# Side chain replacements in a minibinder against a bacterial aldolase

The target was 2-dehydro-3-deoxy-phosphogluconate aldolase from *Mobiluncus mulieris*.

Target sequence: MKLESALPLLRQNPIVPVVVLNRVKDAVPTALALLEGGITSAEVTFRTPVAGACIEEIATKVPDITVGAGTVVNKKQAREAINAGAKFLVSPGCCRKVAKVANSLQVPLLPGVASPTDIMHVLDWGVDVVKFFPAVALGGLPLVKAYLGPFPQLKVMPTGGISLDNMGDWLRHPNVPAVGGSWMCALKLIESGSFSEIVRLSREATEKVKGFRS

Starting binder sequence: GRRERREREERRERRRLKRRLMRVLIRLMDENDDDDEIDELANAILLVVTAFLENGRLPTRSEIEKAVEKKFGDSLSSKQKEFLEKFLDAFFN

Folding the sequences together gives this model.
Amino acid sequence: MKLESALPLLRQNPIVPVVVLNRVKDAVPTALALLEGGITSAEVTFRTPVAGACIEEIATKVPDITVGAGTVVNKKQAREAINAGAKFLVSPGCCRKVAKVANSLQVPLLPGVASPTDIMHVLDWGVDVVKFFPAVALGGLPLVKAYLGPFPQLKVMPTGGISLDNMGDWLRHPNVPAVGGSWMCALKLIESGSFSEIVRLSREATEKVKGFRS
Amino acid sequence: GRRERREREERRERRRLKRRLMRVLIRLMDENDDDDEIDELANAILLVVTAFLENGRLPTRSEIEKAVEKKFGDSLSSKQKEFLEKFLDAFFN
């Protein structure tokens, strides 16, 4: 098994919003707001029963967003996400059955890792970039630097506790092509219809990234 | 202009066809859960059809059959041949 790399996606998308949607009607406005702010990817989580429908709406109506699925914890969700049009999958941990689905259908997977054992498993699948989750709670960048000793080629997308204030510490590291976060698309902004605030927060983040990557 | 509109319509059609390809493959793979032989064939079909779509046209049944068989050295199993036939019937209907 050798999974398609998510690294090209993450190099083009250094901020990957983690989007929770309770209502299908909010999918397109949220994606459009992220896009207007300069963010071109979104990870729509399977934490709600409407995730597949939301992914399908975004994939169909906002093709300039590379929509993926988050919180993919089993093969049924992986198949549902891909069927809905997800271009990548993200898991909070590493599940071989999810990886097999992703491999068979040529969809990149970002498996979650929290230990050297997790890393050893996903490297055996041919994965080169992983979700480091929950990033801050596990010990942050110092823990990632320790992993780079035995795994010097590993790339990570930290998720969990990432904010505008700390994302630069992560993104300046050459083994961190992207970060995952939700501050620009918090559920209460979405449900209150505060899409102009989502645009503002998204633009603020993308402008700050330009300062790190120049 | 007319060229830009035609190009956008062609990109949209390729996306629709890719979505159909994925839906058919997923449905048929669900019928053959946890079968590595079928997963390998499904991946081969995906790669073959995607290559034709990226070149701007839909392959024929015969073109898919020939390209998939070539990847397997003309040694598809009976189960793989059945899956391929079911795929072709579903995708082109």

All structures and binding outcomes here came from computational prediction, and none was measured.

## 1. p.Arg19Gln + p.Ala42Phe

The mutant p.Arg19Gln + p.Ala42Phe was predicted to bind far more loosely than the baseline, here the starting design. In the binder's first helix, Arg19 had hydrogen-bonded to the backbone of target Ala84, while Ala42, in the second helix, had no stable contact. The mutant could not be placed reliably on the target, so the contacts could not say whether the shorter glutamine or the bulky phenylalanine was responsible. Neither was kept.

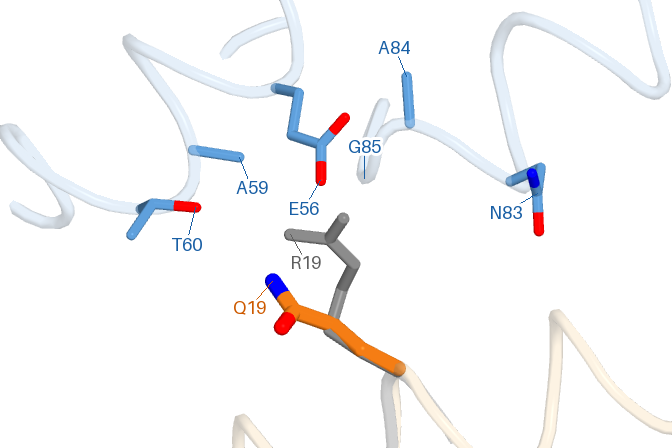
Binder p.Arg19Gln, overlaid on the baseline pose near target Ala84 and Gly85, with the old side chain gray, the new one orange and target residues blue. These views use one predicted model apiece and draw its polar contacts as dashes; the text follows the consensus of the predictions, so the two can differ.

## 2. p.Asn43Ile

For p.Asn43Ile, the computed change in binding was a large decrease. Asn43, in the binder's second helix, had rested against target Ser104 and hydrogen-bonded to the backbones of Asn103 and Ser104. With isoleucine, no dependable complex emerged. Its side chain cannot form hydrogen bonds, which probably made it a poor partner for exposed backbone.

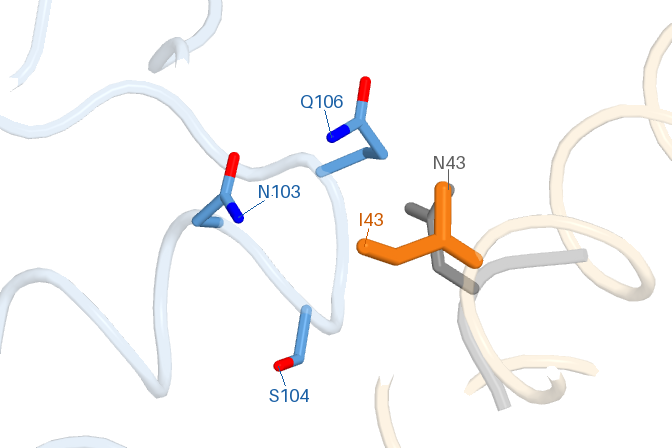
Binder p.Asn43Ile beside target Asn103, Ser104 and Gln106.

## 3. p.Asn43Ala + p.Glu63Gln

The pair p.Asn43Ala + p.Glu63Gln underperformed the baseline in the predictions. Again the binder's placement was uncertain. Glu63, in its third helix, had no lasting target contact, so suspicion fell on position 43. Alanine, like isoleucine, lacks asparagine's amide, suggesting that this polar group mattered.

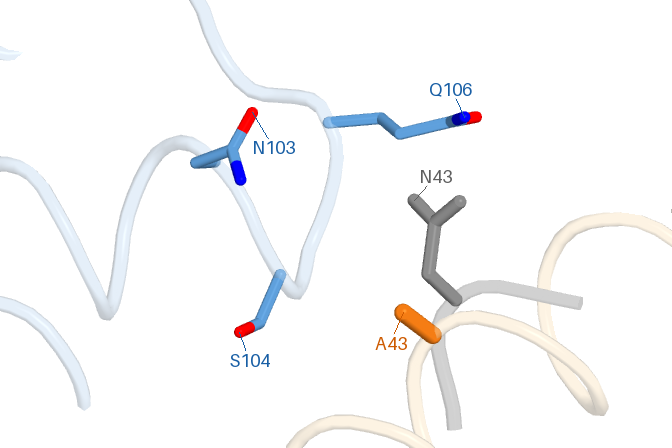
Binder p.Asn43Ala with target Asn103, Ser104 and Gln106.

## 4. p.Leu46Val

Compared with the baseline, p.Leu46Val came out far better in predicted binding. Valine, in the binder's second helix, lay against target Leu105 and Gln106 just as leucine had. The gains appeared elsewhere: binder Met22 reached target Ile82, binder Leu25 met target Leu105, and binder Asn43 formed a backbone-to-backbone hydrogen bond with target Ser104. A shorter hydrophobic side chain may have let both helices settle closer. This mutant became the baseline.

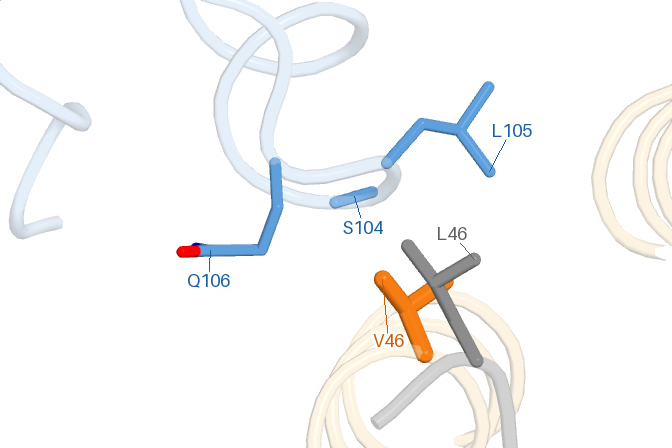
Binder p.Leu46Val next to target Ser104, Leu105 and Gln106.

## 5. p.Arg19Val + p.Arg23Tyr

Introducing p.Arg19Val + p.Arg23Tyr was predicted to lower binding sharply. In the baseline's first helix, Arg19 leaned on target Gly85 and Arg23 only grazed target Asn83. Valine lost the Gly85 contact, and tyrosine remained just as marginal at Asn83. These small changes did not explain so large a drop, although removing positive charge near target Glu56 may have contributed.

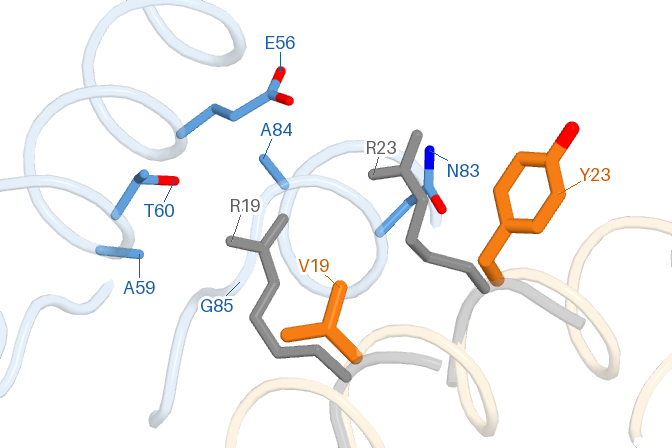
Binder p.Arg19Val + p.Arg23Tyr near target Glu56, Asn83 and Gly85.

## 6. p.Met22Arg + p.Asp30Glu + p.Ala67Lys

When the binder took on p.Met22Arg + p.Asp30Glu + p.Ala67Lys, its predicted engagement with the target was enhanced. Met22, in the first helix, had nestled against target Ile82 and Leu105. Arginine lay against Ile82 and Val107 and hydrogen-bonded to the backbones of Leu105 and Gln106. Its long hydrocarbon stem and polar tip seemed suited to a greasy patch edged by backbone carbonyls.

Binder Glu30 touched target Arg79 without the salt bridge Asp30 had made, and position 67, in the third helix, stayed out of contact. Binder Arg23 gained packing against target Asn83, while binder Met29 lost target Leu105. Arg22 was the likeliest contributor, but it was not tested alone. All three replacements entered the baseline.

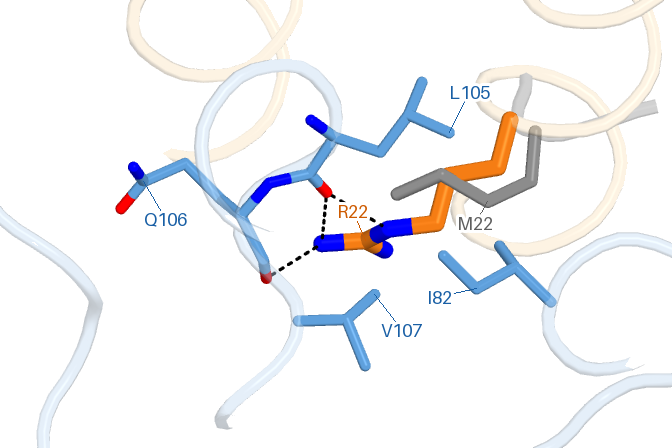
Binder p.Met22Arg among target Ile82, Leu105, Gln106 and Val107.

## 7. p.Arg15Asn + p.Arg19Tyr + p.Arg23Phe

The mutant p.Arg15Asn + p.Arg19Tyr + p.Arg23Phe was modelled as a far looser binder than the baseline. In that baseline, binder Arg19 hydrogen-bonded to target Thr60 and the Ala84 backbone, and binder Arg23 formed a salt bridge with target Glu56 and a hydrogen bond to the Asn83 backbone.

Tyr19 bonded to the Asn83 backbone instead, Phe23 merely brushed Asn83, and Asn15 gave up faint contacts with target Pro63 and Lys87. Dismantling the first helix's polar network was a plausible cause, though the replacements could not be separated.

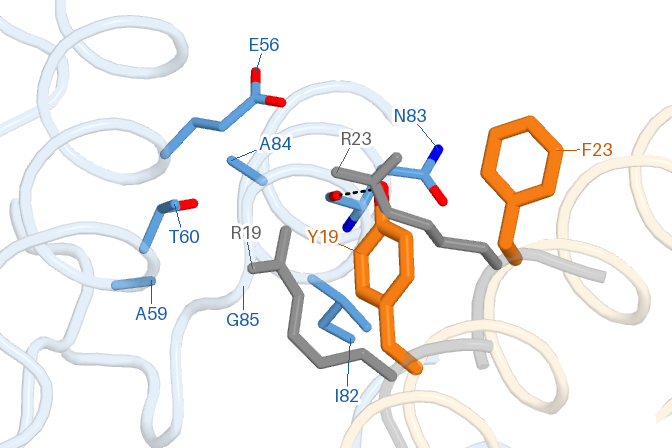
Binder p.Arg19Tyr + p.Arg23Phe with target Glu56, Thr60, Asn83 and Ala84.

## 8. p.Asp34Met

For p.Asp34Met, the predicted change in binding was a decrease. Asp34, in the loop between the binder's first two helices, had formed a salt bridge with target Lys75. Uncharged methionine hardly reached that lysine. As the only replacement, it gave fairly direct evidence that the charge pair helped.

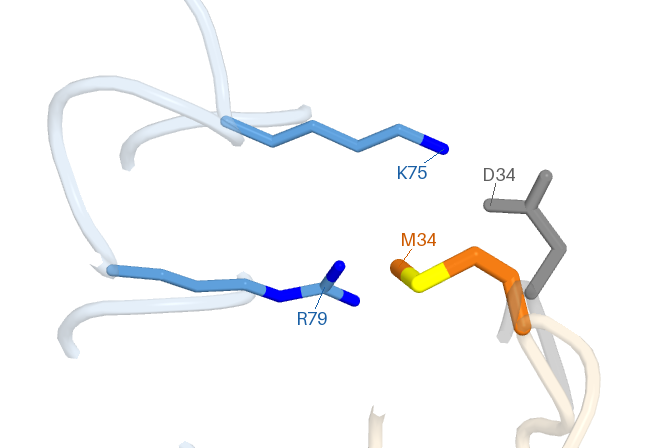
Binder p.Asp34Met near target Lys75 and Arg79.

## 9. p.Arg19Lys + p.Arg22Tyr + p.Arg23Gln

The set p.Arg19Lys + p.Arg22Tyr + p.Arg23Gln fell short of the baseline in computed binding. Binder Lys19 took over the salt bridge to target Glu56 but lost arginine's contacts with Thr60, Ala84 and Gly85, while binder Gln23 only skimmed target Asn83. Binder Tyr22 sat against target Ile82 and Leu105 and kept the hydrogen bond to the Leu105 backbone, but not the one to Gln106. Partial imitation of the arginines was apparently not enough.

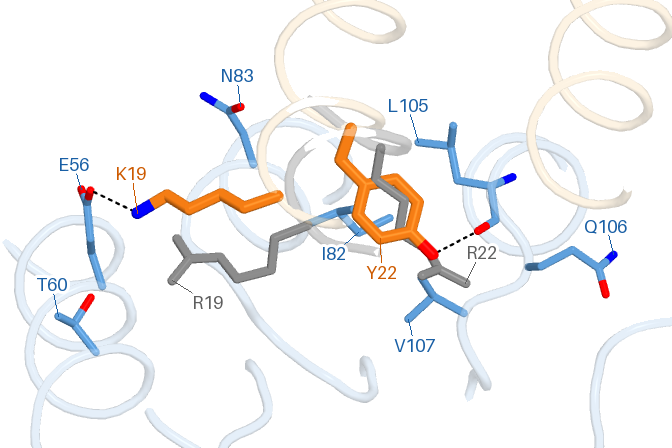
Binder p.Arg19Lys + p.Arg22Tyr with target Glu56, Ile82, Leu105 and Gln106.

## 10. p.Asp34Leu + p.Ala42Glu

Against the baseline, p.Asp34Leu + p.Ala42Glu came out far worse in the predictions. No trustworthy binding arrangement was found, so any explanation was tentative. Leucine could not preserve the binder loop's salt bridge to target Lys75, and glutamate put a larger, charged group where binder Ala42 had just reached target Ser104.

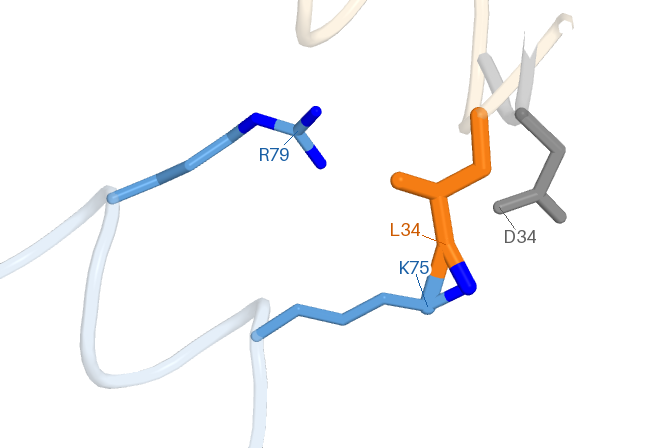
Binder p.Asp34Leu beside target Lys75 and Arg79.

## 11. p.Arg5Gly

Introducing p.Arg5Gly left predicted binding about the same. Neither residue made a stable target contact from this spot near the start of the binder's first helix, which probably explained the tolerance. The baseline retained Arg5.

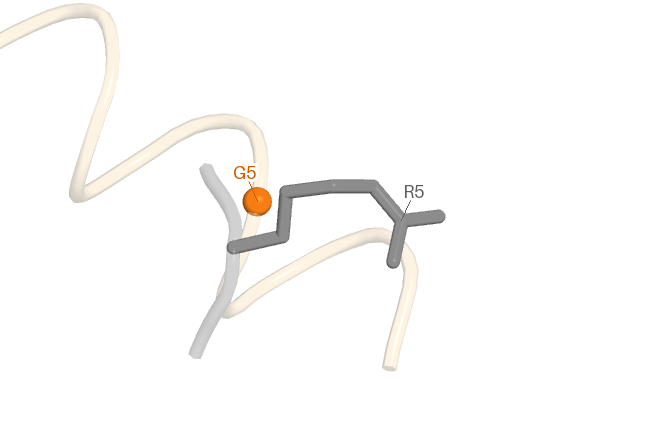
Binder p.Arg5Gly, with no target residue close enough to be drawn.

## 12. p.Arg22Leu + p.Ile26Thr + p.Val46Phe

With p.Arg22Leu + p.Ile26Thr + p.Val46Phe, the binder's modelled engagement was severely impaired. Leu22 touched target Ile82 and Leu105 but could not supply arginine's hydrogen bonds. Also in the first helix, Ile26 had spanned target Arg79, Ile82, Asn83 and Leu105; threonine added a hydrogen bond to Asn83 but let go of Leu105.

Binder Phe46 kept valine's partners, yet the backbone-to-backbone bond between binder Asn43 and target Ser104 disappeared, consistent with bulk at 46 holding the helix away. Binder Arg19 also lost target Thr60. New bonds from binder Arg19 and Arg23 to target Asn83, and binder Met29's return to target Leu105, evidently did not compensate.

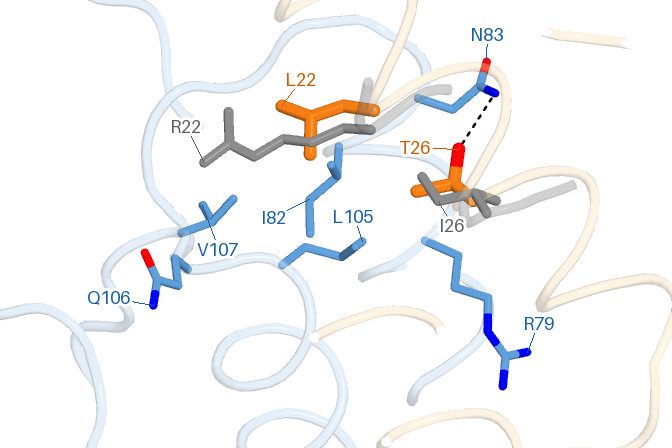
Binder p.Arg22Leu + p.Ile26Thr among target Arg79, Ile82, Asn83 and Leu105.

## 13. p.Arg22Ile + p.Leu47Gln

The mutant p.Arg22Ile + p.Leu47Gln was predicted to hold the target much more loosely than the baseline did. Like leucine, binder Ile22 met target Ile82 and Leu105 without bonding to the backbone. In the second helix, Gln47 retained only a trace of Leu47's contact with target Gln106. Binder Arg19 also lost target Thr60 and Gly85, and binder Arg23 its packing against Asn83, hinting that Arg22 had helped position its neighbors.

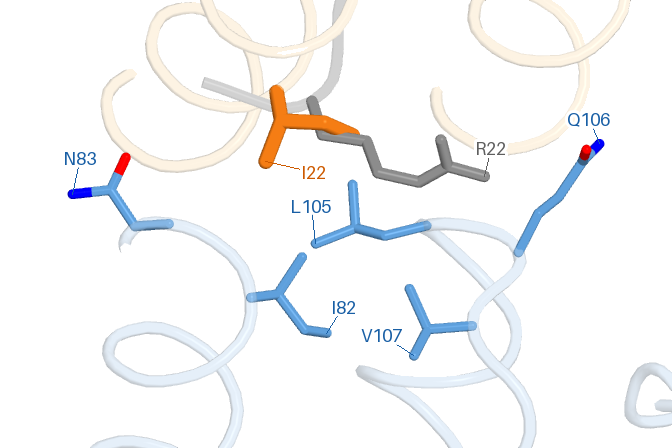
Binder p.Arg22Ile with target Ile82, Leu105, Gln106 and Val107.

## 14. p.Arg22Glu + p.Ile26Glu

The computed effect of p.Arg22Glu + p.Ile26Glu was a steep decrease in binding. The binder could no longer be positioned with confidence. Both original side chains had covered the target's hydrophobic patch around Ile82, where burying negative charges would probably be costly. Glutamate also cannot donate the hydrogen bonds that Arg22 had supplied.

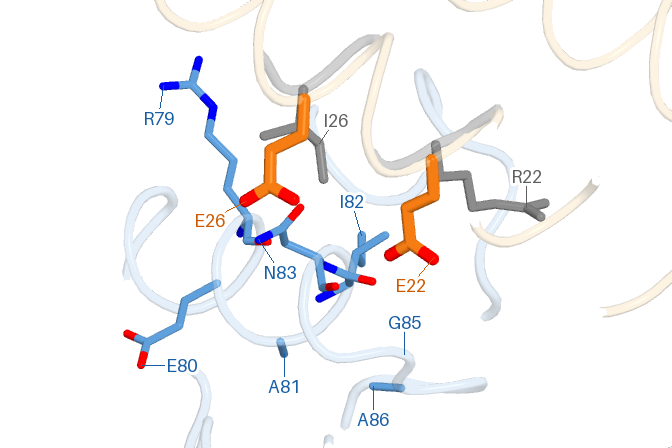
Binder p.Arg22Glu + p.Ile26Glu, overlaid on the baseline pose near target Arg79, Ile82 and Asn83.

## 15. p.Arg19Leu + p.Ala42Ser

The pair p.Arg19Leu + p.Ala42Ser outperformed the baseline in predicted binding. Binder Leu19 stayed against target Gly85 while surrendering the hydrogen bonds to Thr60 and Ala84, so those were evidently dispensable here. Binder Ser42 turned alanine's glancing contact with target Ser104 into packing and a hydrogen bond to its backbone. Binder Asp39 also reached Ser104, and binder Asn43 settled against target Gln106.

A small hydroxyl-bearing side chain may have fitted where phenylalanine and glutamate did not, although no mutant isolated position 42. Both replacements were carried forward.

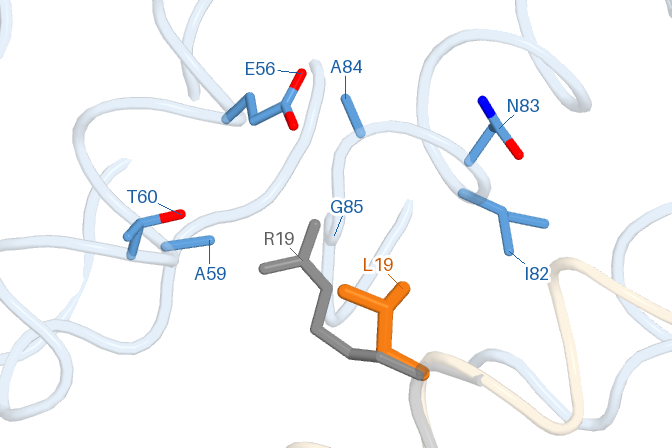
Binder p.Arg19Leu near target Thr60, Ala84 and Gly85.

## 16. p.Asp33Gln + p.Leu47Gly

Relative to the baseline, p.Asp33Gln + p.Leu47Gly was computed to bind better. Both positions actually lost contacts: in the binder's loop, Gln33 gave up salt bridges to target Lys75 and Arg79, and Gly47 scarcely met target Gln106. However, binder Asn43 gained hydrogen bonds to Gln106, including through its own backbone, and binder Arg22 now pressed against target Leu105. Removing leucine's bulk may have made room around Gln106, but neither replacement could be credited alone. Both were kept.

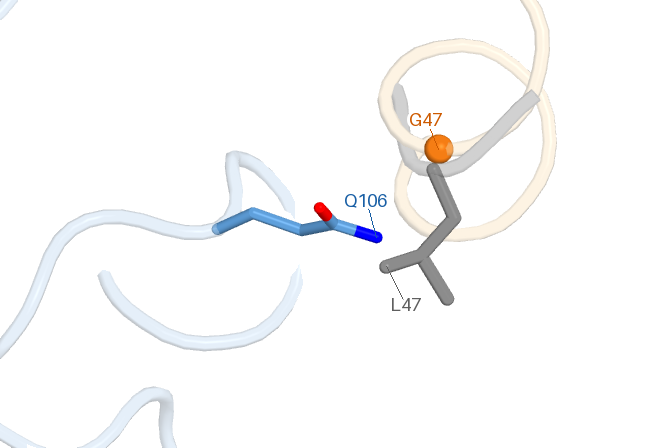
Binder p.Leu47Gly beside target Gln106.

## The resulting design and the target's preferences

The best design was mutant 16, predicted to bind far better than the start, with a confidently modelled interface. It carried p.Arg19Leu + p.Met22Arg + p.Asp30Glu + p.Asp33Gln + p.Ala42Ser + p.Leu46Val + p.Leu47Gly + p.Ala67Lys.

Final binder sequence: GRRERREREERRERRRLKLRLRRVLIRLMEENQDDDEIDELSNAIVGVVTAFLENGRLPTRSEIEKKVEKKFGDSLSSKQKEFLEKFLDAFFN

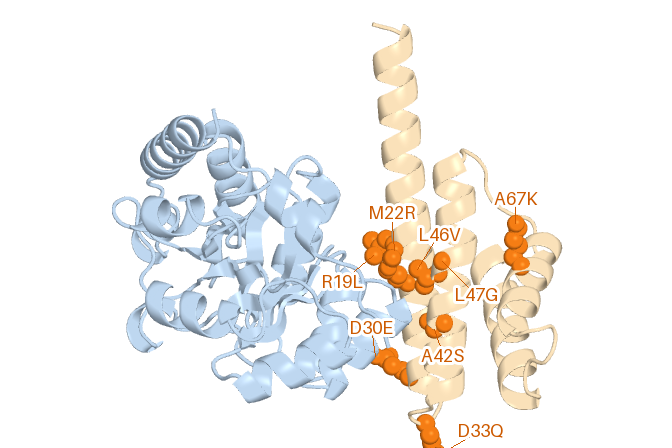
The whole final complex, with the target pale blue, the binder pale orange and side chains that differ from the start shown as orange spheres.

The predictions favored a binder that covered target Ile82 and Leu105 while hydrogen-bonding to the backbone from Asn103 to Gln106. On the binder's first helix, that meant arginine at 22, which did both jobs, beside hydrophobic Ile26, supported by Leu25 and Met29. On the second, it meant small, polar serine at 42, asparagine's amide at 43 and compact valine at 46, the only replacement shown to help on its own.

Around the edge, the favored designs paired binder Asp34 with target Lys75 and, in the final model, binder Arg23 with target Glu56, though Arg23 was never replaced alone. The bridge from binder Asp36 to target Lys100 went untested. Binder Arg19, Asp33 and Leu47 could be given up in suitable combinations.

The predictions disfavored removing the amide at 43 or the negative charge at 34. They also went against combinations that put tyrosine, leucine or isoleucine at 22, glutamate at 22 and 26, threonine at 26, or larger side chains at 42 or 46.